Biochemist: The target is a bacterial Activator of Hsp90 ATPase homologue 1/2-like C-terminal domain-containing protein: MTELTVNIDKVINASIERVFDAWLNPKMLSRFMKGMPDMSETDVEIDAREGGNFTFIMLLGDEKIPHTGKYLEISRPDRLVFTWASRYSVVDNSTVTLNFTKIDDNKSKISLSHVKFIDEEARSGHEGGWRCVLDKLNEVMR

The starting antibody Fv, its residues tagged VH or VL and numbered sequentially along each chain, is: VH: QITLKESGPTLVKPTQTLTLTCTVSGFSLTLNLVNWIRQPPGKALEWLGVILFAGSTIYNAAFMSRLTITKDNSKNQVVLTMNNMDPVDTATYYCARFKDSLYPGGFKYWGQGTLVTVSS VL: DIQMTQSPSSLSASVGDRVTITCKASQDIDYYLAWYQQKPGKAPKLLIYDASNRDTGVPDRFSGSGYGTDFTFTISSLQPEDIATYFCQQSDHFPDTFGQGTKLEIK

This is the structural model for those sequences.
């Protein structure tokens, strides 16, 4: 029986501290938190603490696509855990886990896990979206 | 089962307005993007435009002056209107959906297409 | 608009041959590229998305690779049912654009 999850590893060409800190920086988030290549800069509001909320409003053409969540764990520079919800999320308490591993002073690996999808379409779409986000992160970190 | 089907006239005279309807089943138009794409005989596919979740649109600039895409979520219909048809607009017209609702991943779901011939 | 230039425009190969088709984008599109198969009178069928991912149910003999501007589609061992036109498509920027296609025939 296959559990519906997204698991992505991505090498980012930046130090682990810079990569981790970008996920809690509104200015950086606005540039890389995009689920599709055609999106404009995301409108970002965050309370960057454990228990704090965030809102990411992704912009596609004239349409606003809100995503909300809560930071569950902020363990700098190694681990970030938060909830993830949008009108396309199919399960409350959907959880994203980021584990950060140092490769060297200028390279890091992110291991992203997103769990609790109700169906394969949601899982596959979020996989594509997270890959886009991680590619944009690598671009922004250069 | 996800399906799309184009319907409308197959013969149009020059200068007339083409109206095609894409009827969809197995998915919600509020959660999925529907695209119109055409293929002139023996030529490459041409992307015409997409209708987004809330009914706004993005059009190919080459066609936008005469192209309108609308939808009715409750009727599962997406409608293409193209004004001032010309013989060069002769093509098979498809409606198509991306692989996934949140991330396109290519056009996985296509209608069978309808050939529209523009001639006097 | 991003132009997609495909080569060759046609090719003939024997059953069992390795077939390679290339697609070049006029600007960097990262990996936002798909490959399609189209048989006469039929809608396109998605084979590869994001440059290298096979869609569900697509046989292992179909593969894709590339990043940036240069992309390759490969059929590792050509089968009789693979007679079709194959083409690429970019989705990095609107409007989505398609290659002109490669007509594949079997000797």
């Amino acid at each position: 029986m296959t559990e519906l999850t997204v698991n992505i590893d991505k090498v980012i060409n930046a130090s682990i501290e810079r990569v981790f800190d970008a996920w809690l920086n509104p200015k950086m988030l606005s540039r890389f938190m995009k689920g599709m290549p055609d999106m404009s800069e995301t409108d970002v509001e965050i309370d960057a603490r454990e228990g704090g909320n965030f809102t990411f409003i992704m912009l596609l053409g004239d349409e606003k696509i809100p995503h909300t969540g809560k930071y569950l764990e902020i363990s700098r520079p190694d681990r970030l855990v938060f909830t993830w919800a949008s009108r396309y999320s199919v399960v409350d308490n959907s959880t994203v886990t980021l584990n950060f591993t140092k490769i060297d002073d200028n390279k890091s690996k992110i291991s992203l896990s997103h769990v609790k999808f109700i169906d394969e379409e949601a899982r596959s779409g979020h996989e594509g979206g997270w890959r886009c986000v991680l590619d944009k992160l690598n671009e922004v970190m250069r | 089962q996800i399906t799309l089907k184009e319907s409308g006239p197959t013969l149009v005279k020059p200068t007339q307005t083409l109206t095609l309807t894409c009827t969809v089943s197995g998915f919600s138009l509020t959660l999925n993007l529907v695209n119109w794409i055409r293929q002139p005989p023996g030529k490459a596919l041409e992307w015409l435009g997409v209708i987004l979740f809330a009914g706004s649109t993005i059009y190919n600039a080459a066609f936008m002056s005469r192209l309108t895409i609308t939808k009715d979520n409750s009727k599962n219909q997406v409608v293409l209107t193209m004004n001032n048809m010309d013989p060069v607009d002769t093509a098979t017209y498809y409606c198509a959906r991306f692989k996934d609702s949140l991330y396109p991943g290519g056009f996985k779901y296509w209608g069978q297409g309808t050939l529209v011939t523009v001639s006097s | 608009d991003i132009q997609m230039t495909q080569s060759p425009s046609s090719l003939s190969a024997s059953v069992g041959d390795r077939v390679t088709i290339t697609c070049k984008a006029s600007q960097d599109i990262d990996y936002y590229l798909a490959w399609y198969q189209q048989k006469p009178g039929k809608a396109p069928k998605l084979l590869i998305y994001d440059a290298s991912n096979r869609d569900t149910g697509v046989p292992d003999r179909f593969s894709g690779s590339g990043y940036g501007t240069d992309f390759t589609f490969t059929i590792s061992s050509l089968q009789p049912e693979d007679i079709a036109t194959y083409f690429c498509q970019q989705s990095d920027h609107f409007p989505d654009t398609f290659g002109q296609g490669t007509k594949l025939e079997i000797k």

Structural biologist: All structures and outcomes here come from comparing computational predictions, not from measurements.

Biochemist: What does VH L52Y/F53L do?

Structural biologist: VH Leu52 rests against target Leu60 and Glu63, and VH Phe53 against Ile65 and Tyr88. The mutant underperforms in silico, so the starting design remains our reference. No reliable pose emerges to show which substitution is responsible.

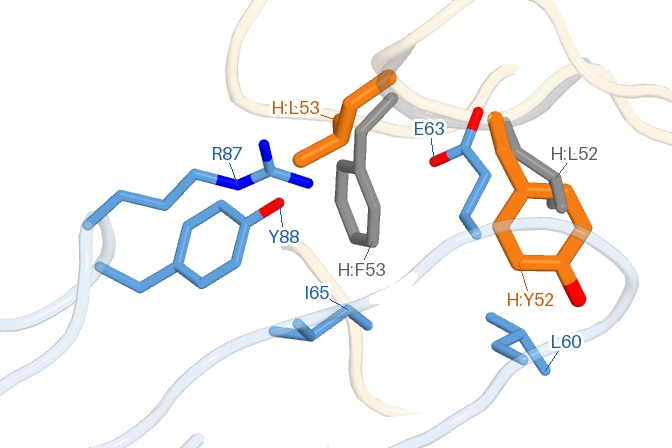
VH L52Y/F53L is overlaid on the reference pose near target Leu60, Glu63, Ile65 and Tyr88, with old side chains gray, new ones orange and target residues blue. In every panel, a dashed line is a polar contact in that particular model; a bond that most other predictions lack is treated as absent in the text.

Biochemist: And VL Y32V?

Structural biologist: The tyrosine lies against target Pro37. The modelled interface deteriorates. The mutant's placement is uncertain, but valine may be too small to replace the ring.

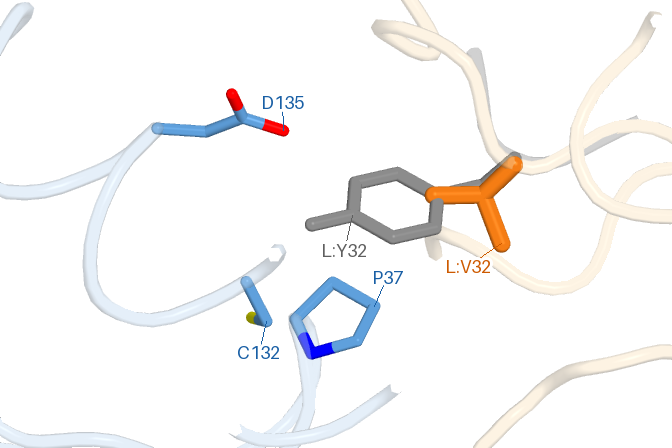
VL Y32V is overlaid on the reference pose beside target Pro37, Cys132 and Asp135.

Biochemist: What about VL N53R?

Structural biologist: The asparagine has no consistent target partner. The modelled interface improves greatly, making this the reference. Arginine forms a salt bridge with target Glu127 despite nearby Arg131, so a longer side chain probably helps by reaching this helix. Hydrogen bonds also appear from VL Tyr32 to target Asp135 and from the VL His93 backbone to target Asp38.

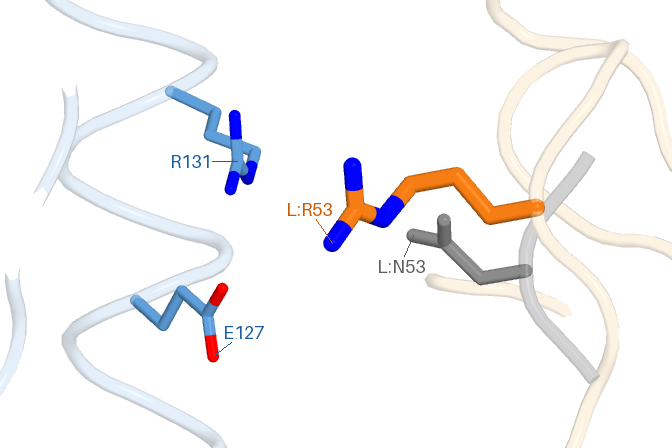
VL N53R is shown with target Glu127 and Arg131.

Biochemist: How does VH N32S/F98Y with VL F94Y fare?

Structural biologist: VH Asn32 grazes target Glu121, VH Phe98 lacks a stable contact, and VL Phe94 meets target Asp38 through packing and a backbone hydrogen bond. The mutant underperforms badly in silico. Without a dependable pose, the cause stays unclear.

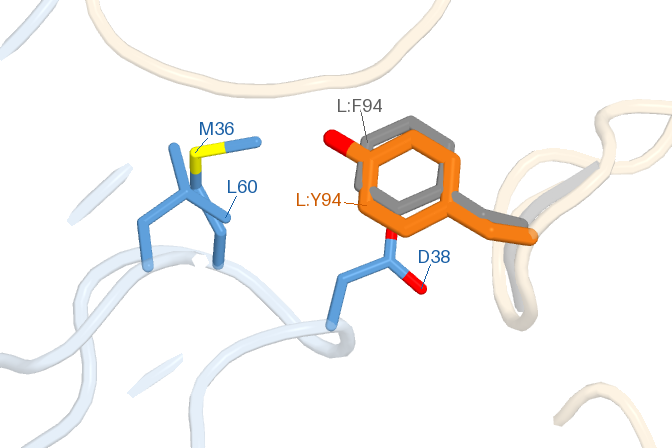
VL F94Y is overlaid on the reference pose near target Met36, Asp38 and Leu60.

Biochemist: And VL D30S/D92E?

Structural biologist: VL Asp30 pairs with target Lys136 but sits near acidic Asp135 and Glu139. VL Asp92 skims target Pro37, Asp38 and Lys136. This mutant outperforms in silico and becomes the reference. The serine hydrogen-bonds to Asp135, and the glutamate pairs with Lys136. Reduced charge repulsion plausibly helps, though neither substitution is tested alone.

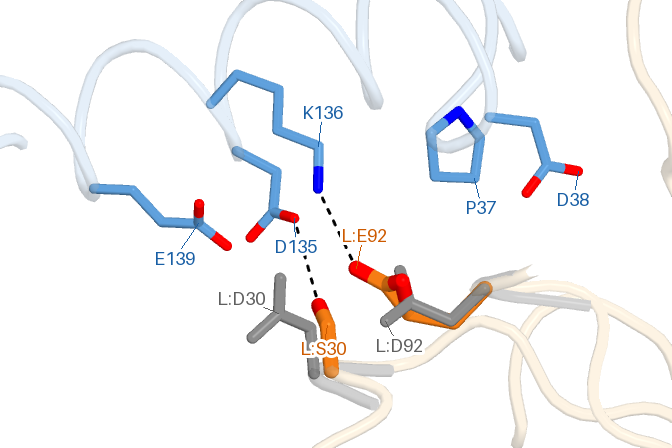
VL D30S/D92E appears with target Asp38, Asp135, Lys136 and Glu139.

Biochemist: What happens with VH A54I/S101D?

Structural biologist: VH Ala54 nestles against target Glu63 and bonds to it through the backbone, while VH Ser101 brushes target Glu121. The modelled interface deteriorates sharply. Isoleucine might crowd the antibody loop around Glu63, but there is no trustworthy pose to check.

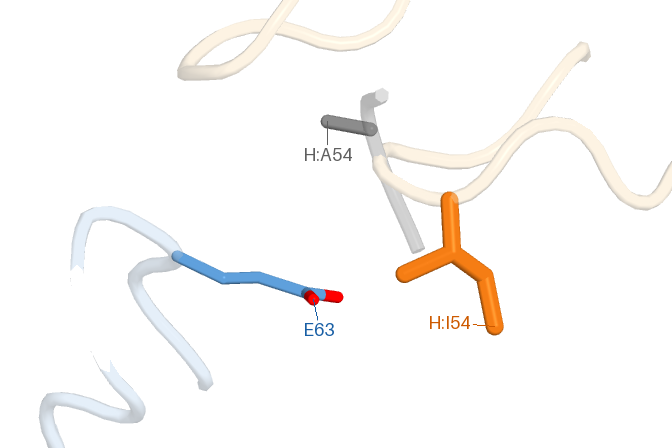
VH A54I is shown beside target Glu63.

Biochemist: And VH L102I with VL H93K/D96Y?

Structural biologist: VH Leu102 contacts target Ile65 and Tyr88. VL His93 grazes target Asp38, and VL Asp96 lies near that same acid. The modelled interface improves, giving a new reference. The isoleucine settles against target Gly125 and His126, the lysine still grazes Asp38, and the tyrosine brushes Met36. VL Glu92 loses its salt bridge. Better helix packing or less repulsion from Asp38 could explain the gain.

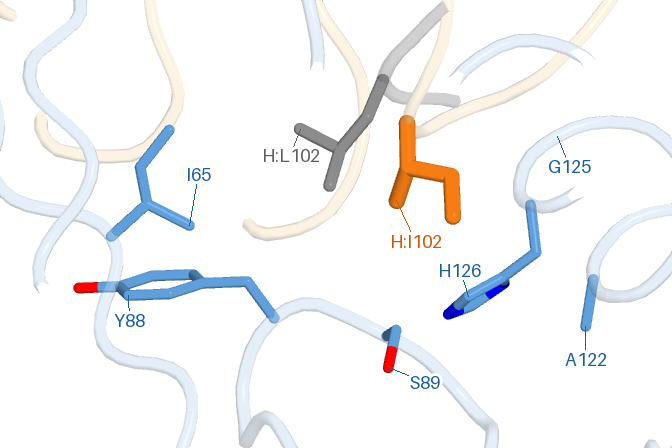
VH L102I appears among target Ile65, Tyr88, Gly125 and His126.

Biochemist: What does VH R97K do?

Structural biologist: The arginine forms a salt bridge with target Glu121. The mutant performs comparably in silico, so the reference stays. Lysine keeps the bridge, suggesting either positive side chain serves.

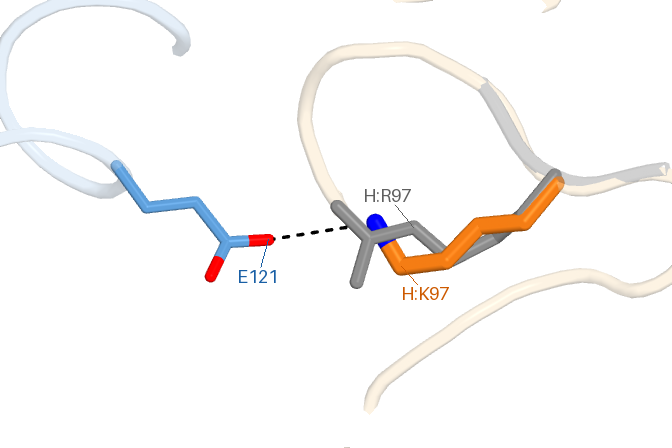
VH R97K is shown with target Glu121.

Biochemist: How about VH S56T with VL S30K?

Structural biologist: These serines hydrogen-bond to target Glu63 and Asp135, respectively. The modelled interface holds level, and neither substitution is kept. Lysine pairs with target Asp135 and Glu139 but approaches Lys136. Threonine still bonds to Glu63, though the backbone bonds from VH positions 55 and 56 disappear. Gains and losses may cancel.

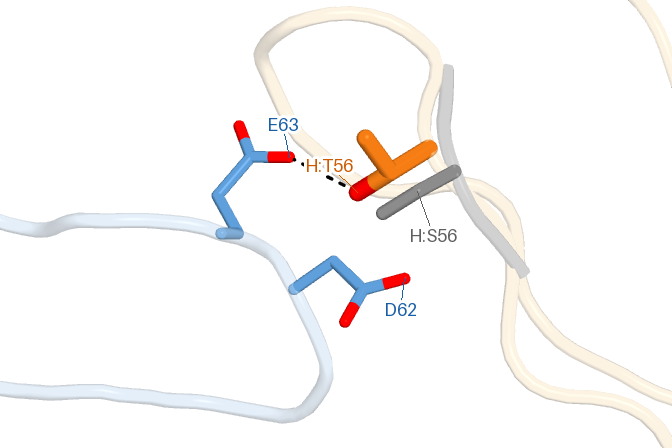
VH S56T appears beside target Asp62 and Glu63.

Biochemist: What comes of VL S91G?

Structural biologist: The serine only skims target Pro37. The modelled interface is essentially unchanged, and the reference stands. Glycine makes the same faint contact, so this side chain seems to contribute little.

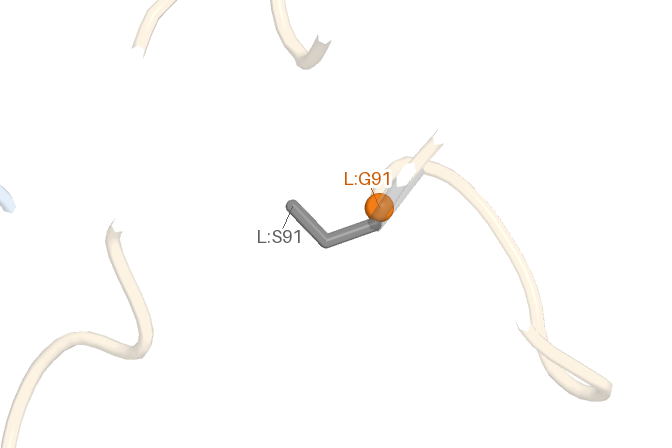
VL S91G is shown with no target residue near enough to draw.

Biochemist: And VH R97N/D100S with VL Y31H?

Structural biologist: VH Arg97 pairs with target Glu121, VH Asp100 hydrogen-bonds to target Ser124, and VL Tyr31 bonds to the target backbone at Arg131 and Cys132. In silico, the mutant underperforms by a wide margin. All those links vanish, although histidine bonds to target Asp135. The combined loss along the helix probably matters, as may two lost backbone bonds to target Glu63.

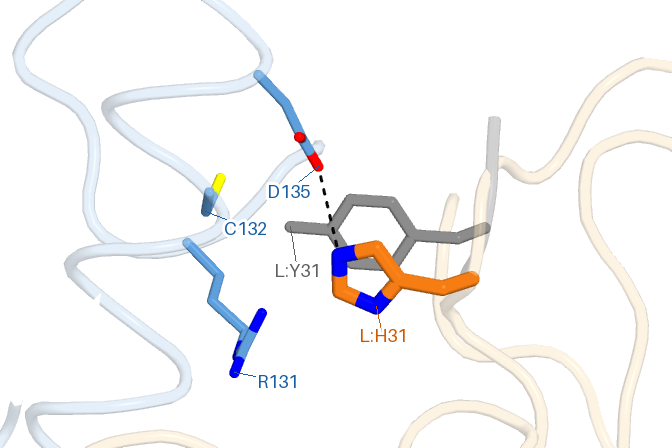
VL Y31H appears with target Arg131, Cys132 and Asp135.

Biochemist: What about VH L52V with VL R53Y?

Structural biologist: VH Leu52 rests on target Leu60 and Glu63, while VL Arg53 pairs with target Glu127 and lies against Arg131. The mutant roughly ties in silico and is not adopted. Valine keeps both contacts. Tyrosine gives up the salt bridge but still leans on Arg131, so packing by a large residue may suffice there. New contacts elsewhere, including a bond from VH Lys99 to target Ser124, could also compensate.

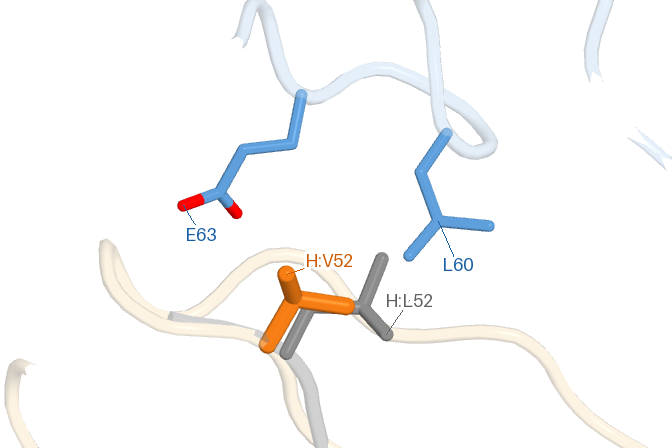
VH L52V is shown beside target Leu60 and Glu63.

Biochemist: How does VH F53R/I102P/Y103E fare?

Structural biologist: VH Phe53 covers target Ile65 and Tyr88, while VH Ile102 and Tyr103 lie along the target helix at Gly125, His126 and Gly128. The modelled interface deteriorates severely, leaving no credible pose. Charged side chains probably suit these largely nonpolar patches poorly, and proline could distort CDR-H3, but their effects cannot be separated.

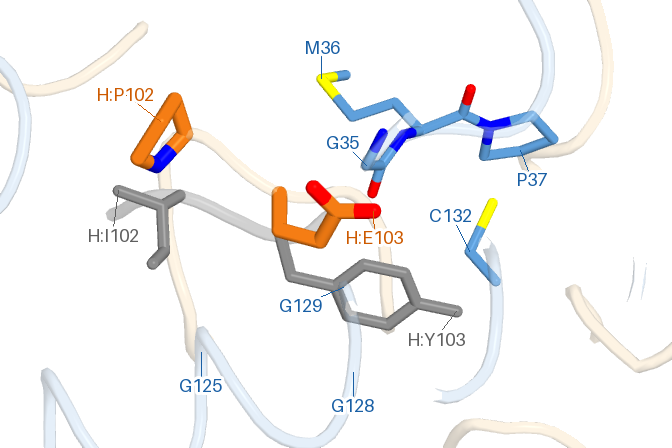
VH I102P/Y103E is overlaid on the reference pose near target Met36, Gly125, Gly128 and Gly129.

Biochemist: And VH S101D with VL E92N?

Structural biologist: The VH Ser101 backbone bonds to target Glu121, and VL Glu92 lightly touches target Pro37, Asp38 and Lys136. Performance in silico is about equal, so the reference remains. Aspartate sits against Glu121 despite their shared charge, and asparagine keeps the light contacts. This tolerance points toward VH A54I as the likelier problem in the earlier pair.

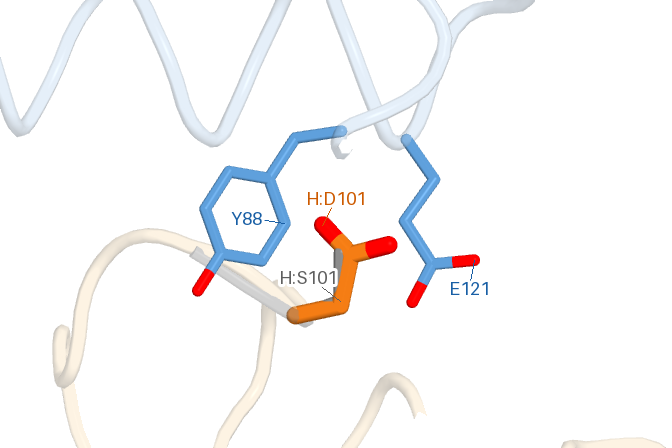
VH S101D appears with target Tyr88 and Glu121.

Biochemist: What does VH S56N do?

Structural biologist: The serine holds target Glu63 through both backbone and side chain. The modelled interface neither improves nor deteriorates appreciably, and serine stays. Asparagine keeps one bond to Glu63 and reaches target Asp62, perhaps offsetting the backbone bonds lost at VH positions 55 and 56.

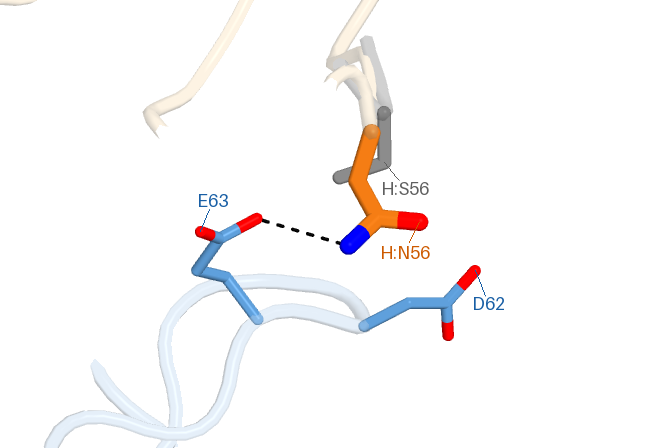
VH S56N is shown beside target Asp62 and Glu63.

Biochemist: How about VH L52Y/D100S with VL F94Y?

Structural biologist: VH Leu52 touches target Leu60 and Glu63, VH Asp100 bonds to target Ser124, and VL Phe94 contacts target Asp38 and Leu60. The mutant underperforms heavily in silico. Both tyrosines still touch the target, but the Ser124 bond goes, as do backbone bonds from VL position 94 to Asp38 and from VH Phe53 to Glu63. Each substitution also occurs in another underperforming mutant, never alone, so any could contribute.

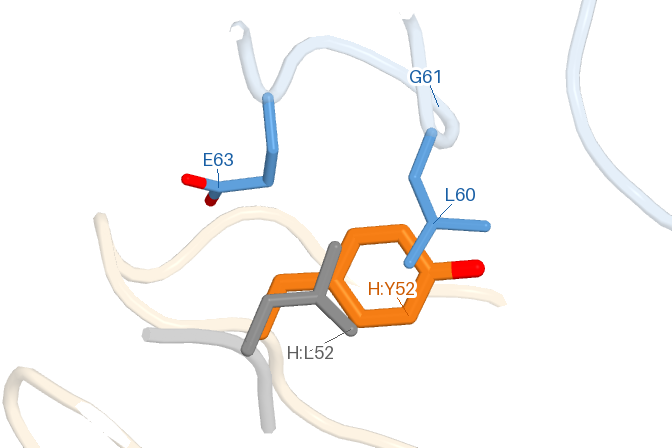
VH L52Y appears with target Leu60, Gly61 and Glu63.

Biochemist: And VH S101D with VL Y32V?

Structural biologist: VH Ser101 has its backbone bond to target Glu121, while VL Tyr32 lies against target Pro37 and Cys132 and bonds to Asp135. The modelled interface deteriorates. Aspartate meets target Tyr88 and stays near Glu121, and valine retains only Pro37. Losing the tyrosine is the likelier cause, since VL Y32V also underperforms alone.

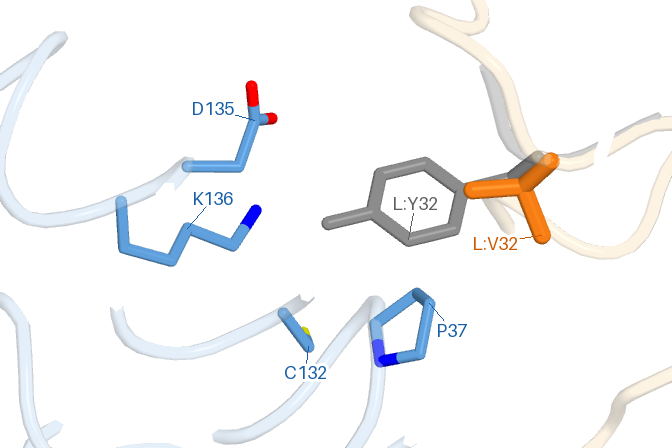
VL Y32V is shown with target Pro37, Cys132, Asp135 and Lys136.

Biochemist: Which design ranks highest overall?

Structural biologist: The reference carrying VH L102I and VL D30S/N53R/D92E/H93K/D96Y far outperforms the start in silico, with a confidently predicted interface. Its sequence is: VH: QITLKESGPTLVKPTQTLTLTCTVSGFSLTLNLVNWIRQPPGKALEWLGVILFAGSTIYNAAFMSRLTITKDNSKNQVVLTMNNMDPVDTATYYCARFKDSIYPGGFKYWGQGTLVTVSS VL: DIQMTQSPSSLSASVGDRVTITCKASQDISYYLAWYQQKPGKAPKLLIYDASRRDTGVPDRFSGSGYGTDFTFTISSLQPEDIATYFCQQSEKFPYTFGQGTKLEIK

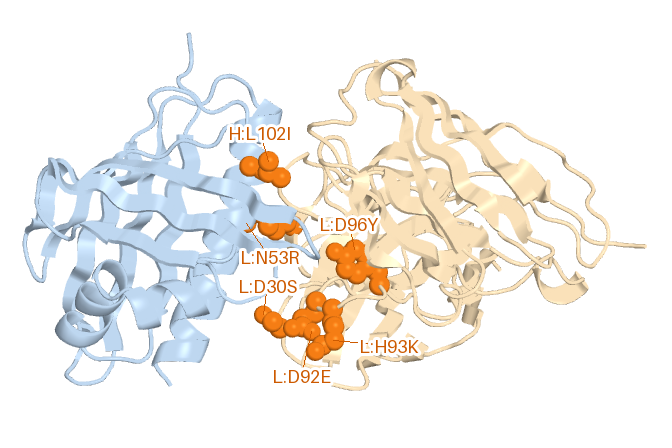
The whole complex shows the target in pale blue and the antibody in pale orange, with side chains that differ from the start as orange spheres.

Biochemist: So what does this target want from a binder?

Structural biologist: Along the target helix, the predictions favor a positive residue at VH 97 for Glu121, aspartate at VH 100 for Ser124, and hydrophobic or aromatic residues at VH 102 and 103 over the glycines. They also favor tyrosines at VL 31 and 32 and a large residue at VL 53, where arginine gives the only gain traced to one substitution. Around target Glu63, they favor a compact CDR-H2, with leucine or valine at VH 52, phenylalanine at 53, alanine at 54 and a small hydrogen-bonding residue at 56. Phenylalanine suits VL 94, beside target Asp38.

The predictions argue against shrinking VL Tyr32. Less certainly, because the evidence comes from combined substitutions, they disfavor acids at VL 30 and 96, extra bulk at VH 52 and 54, and charges at VH 53 and 103.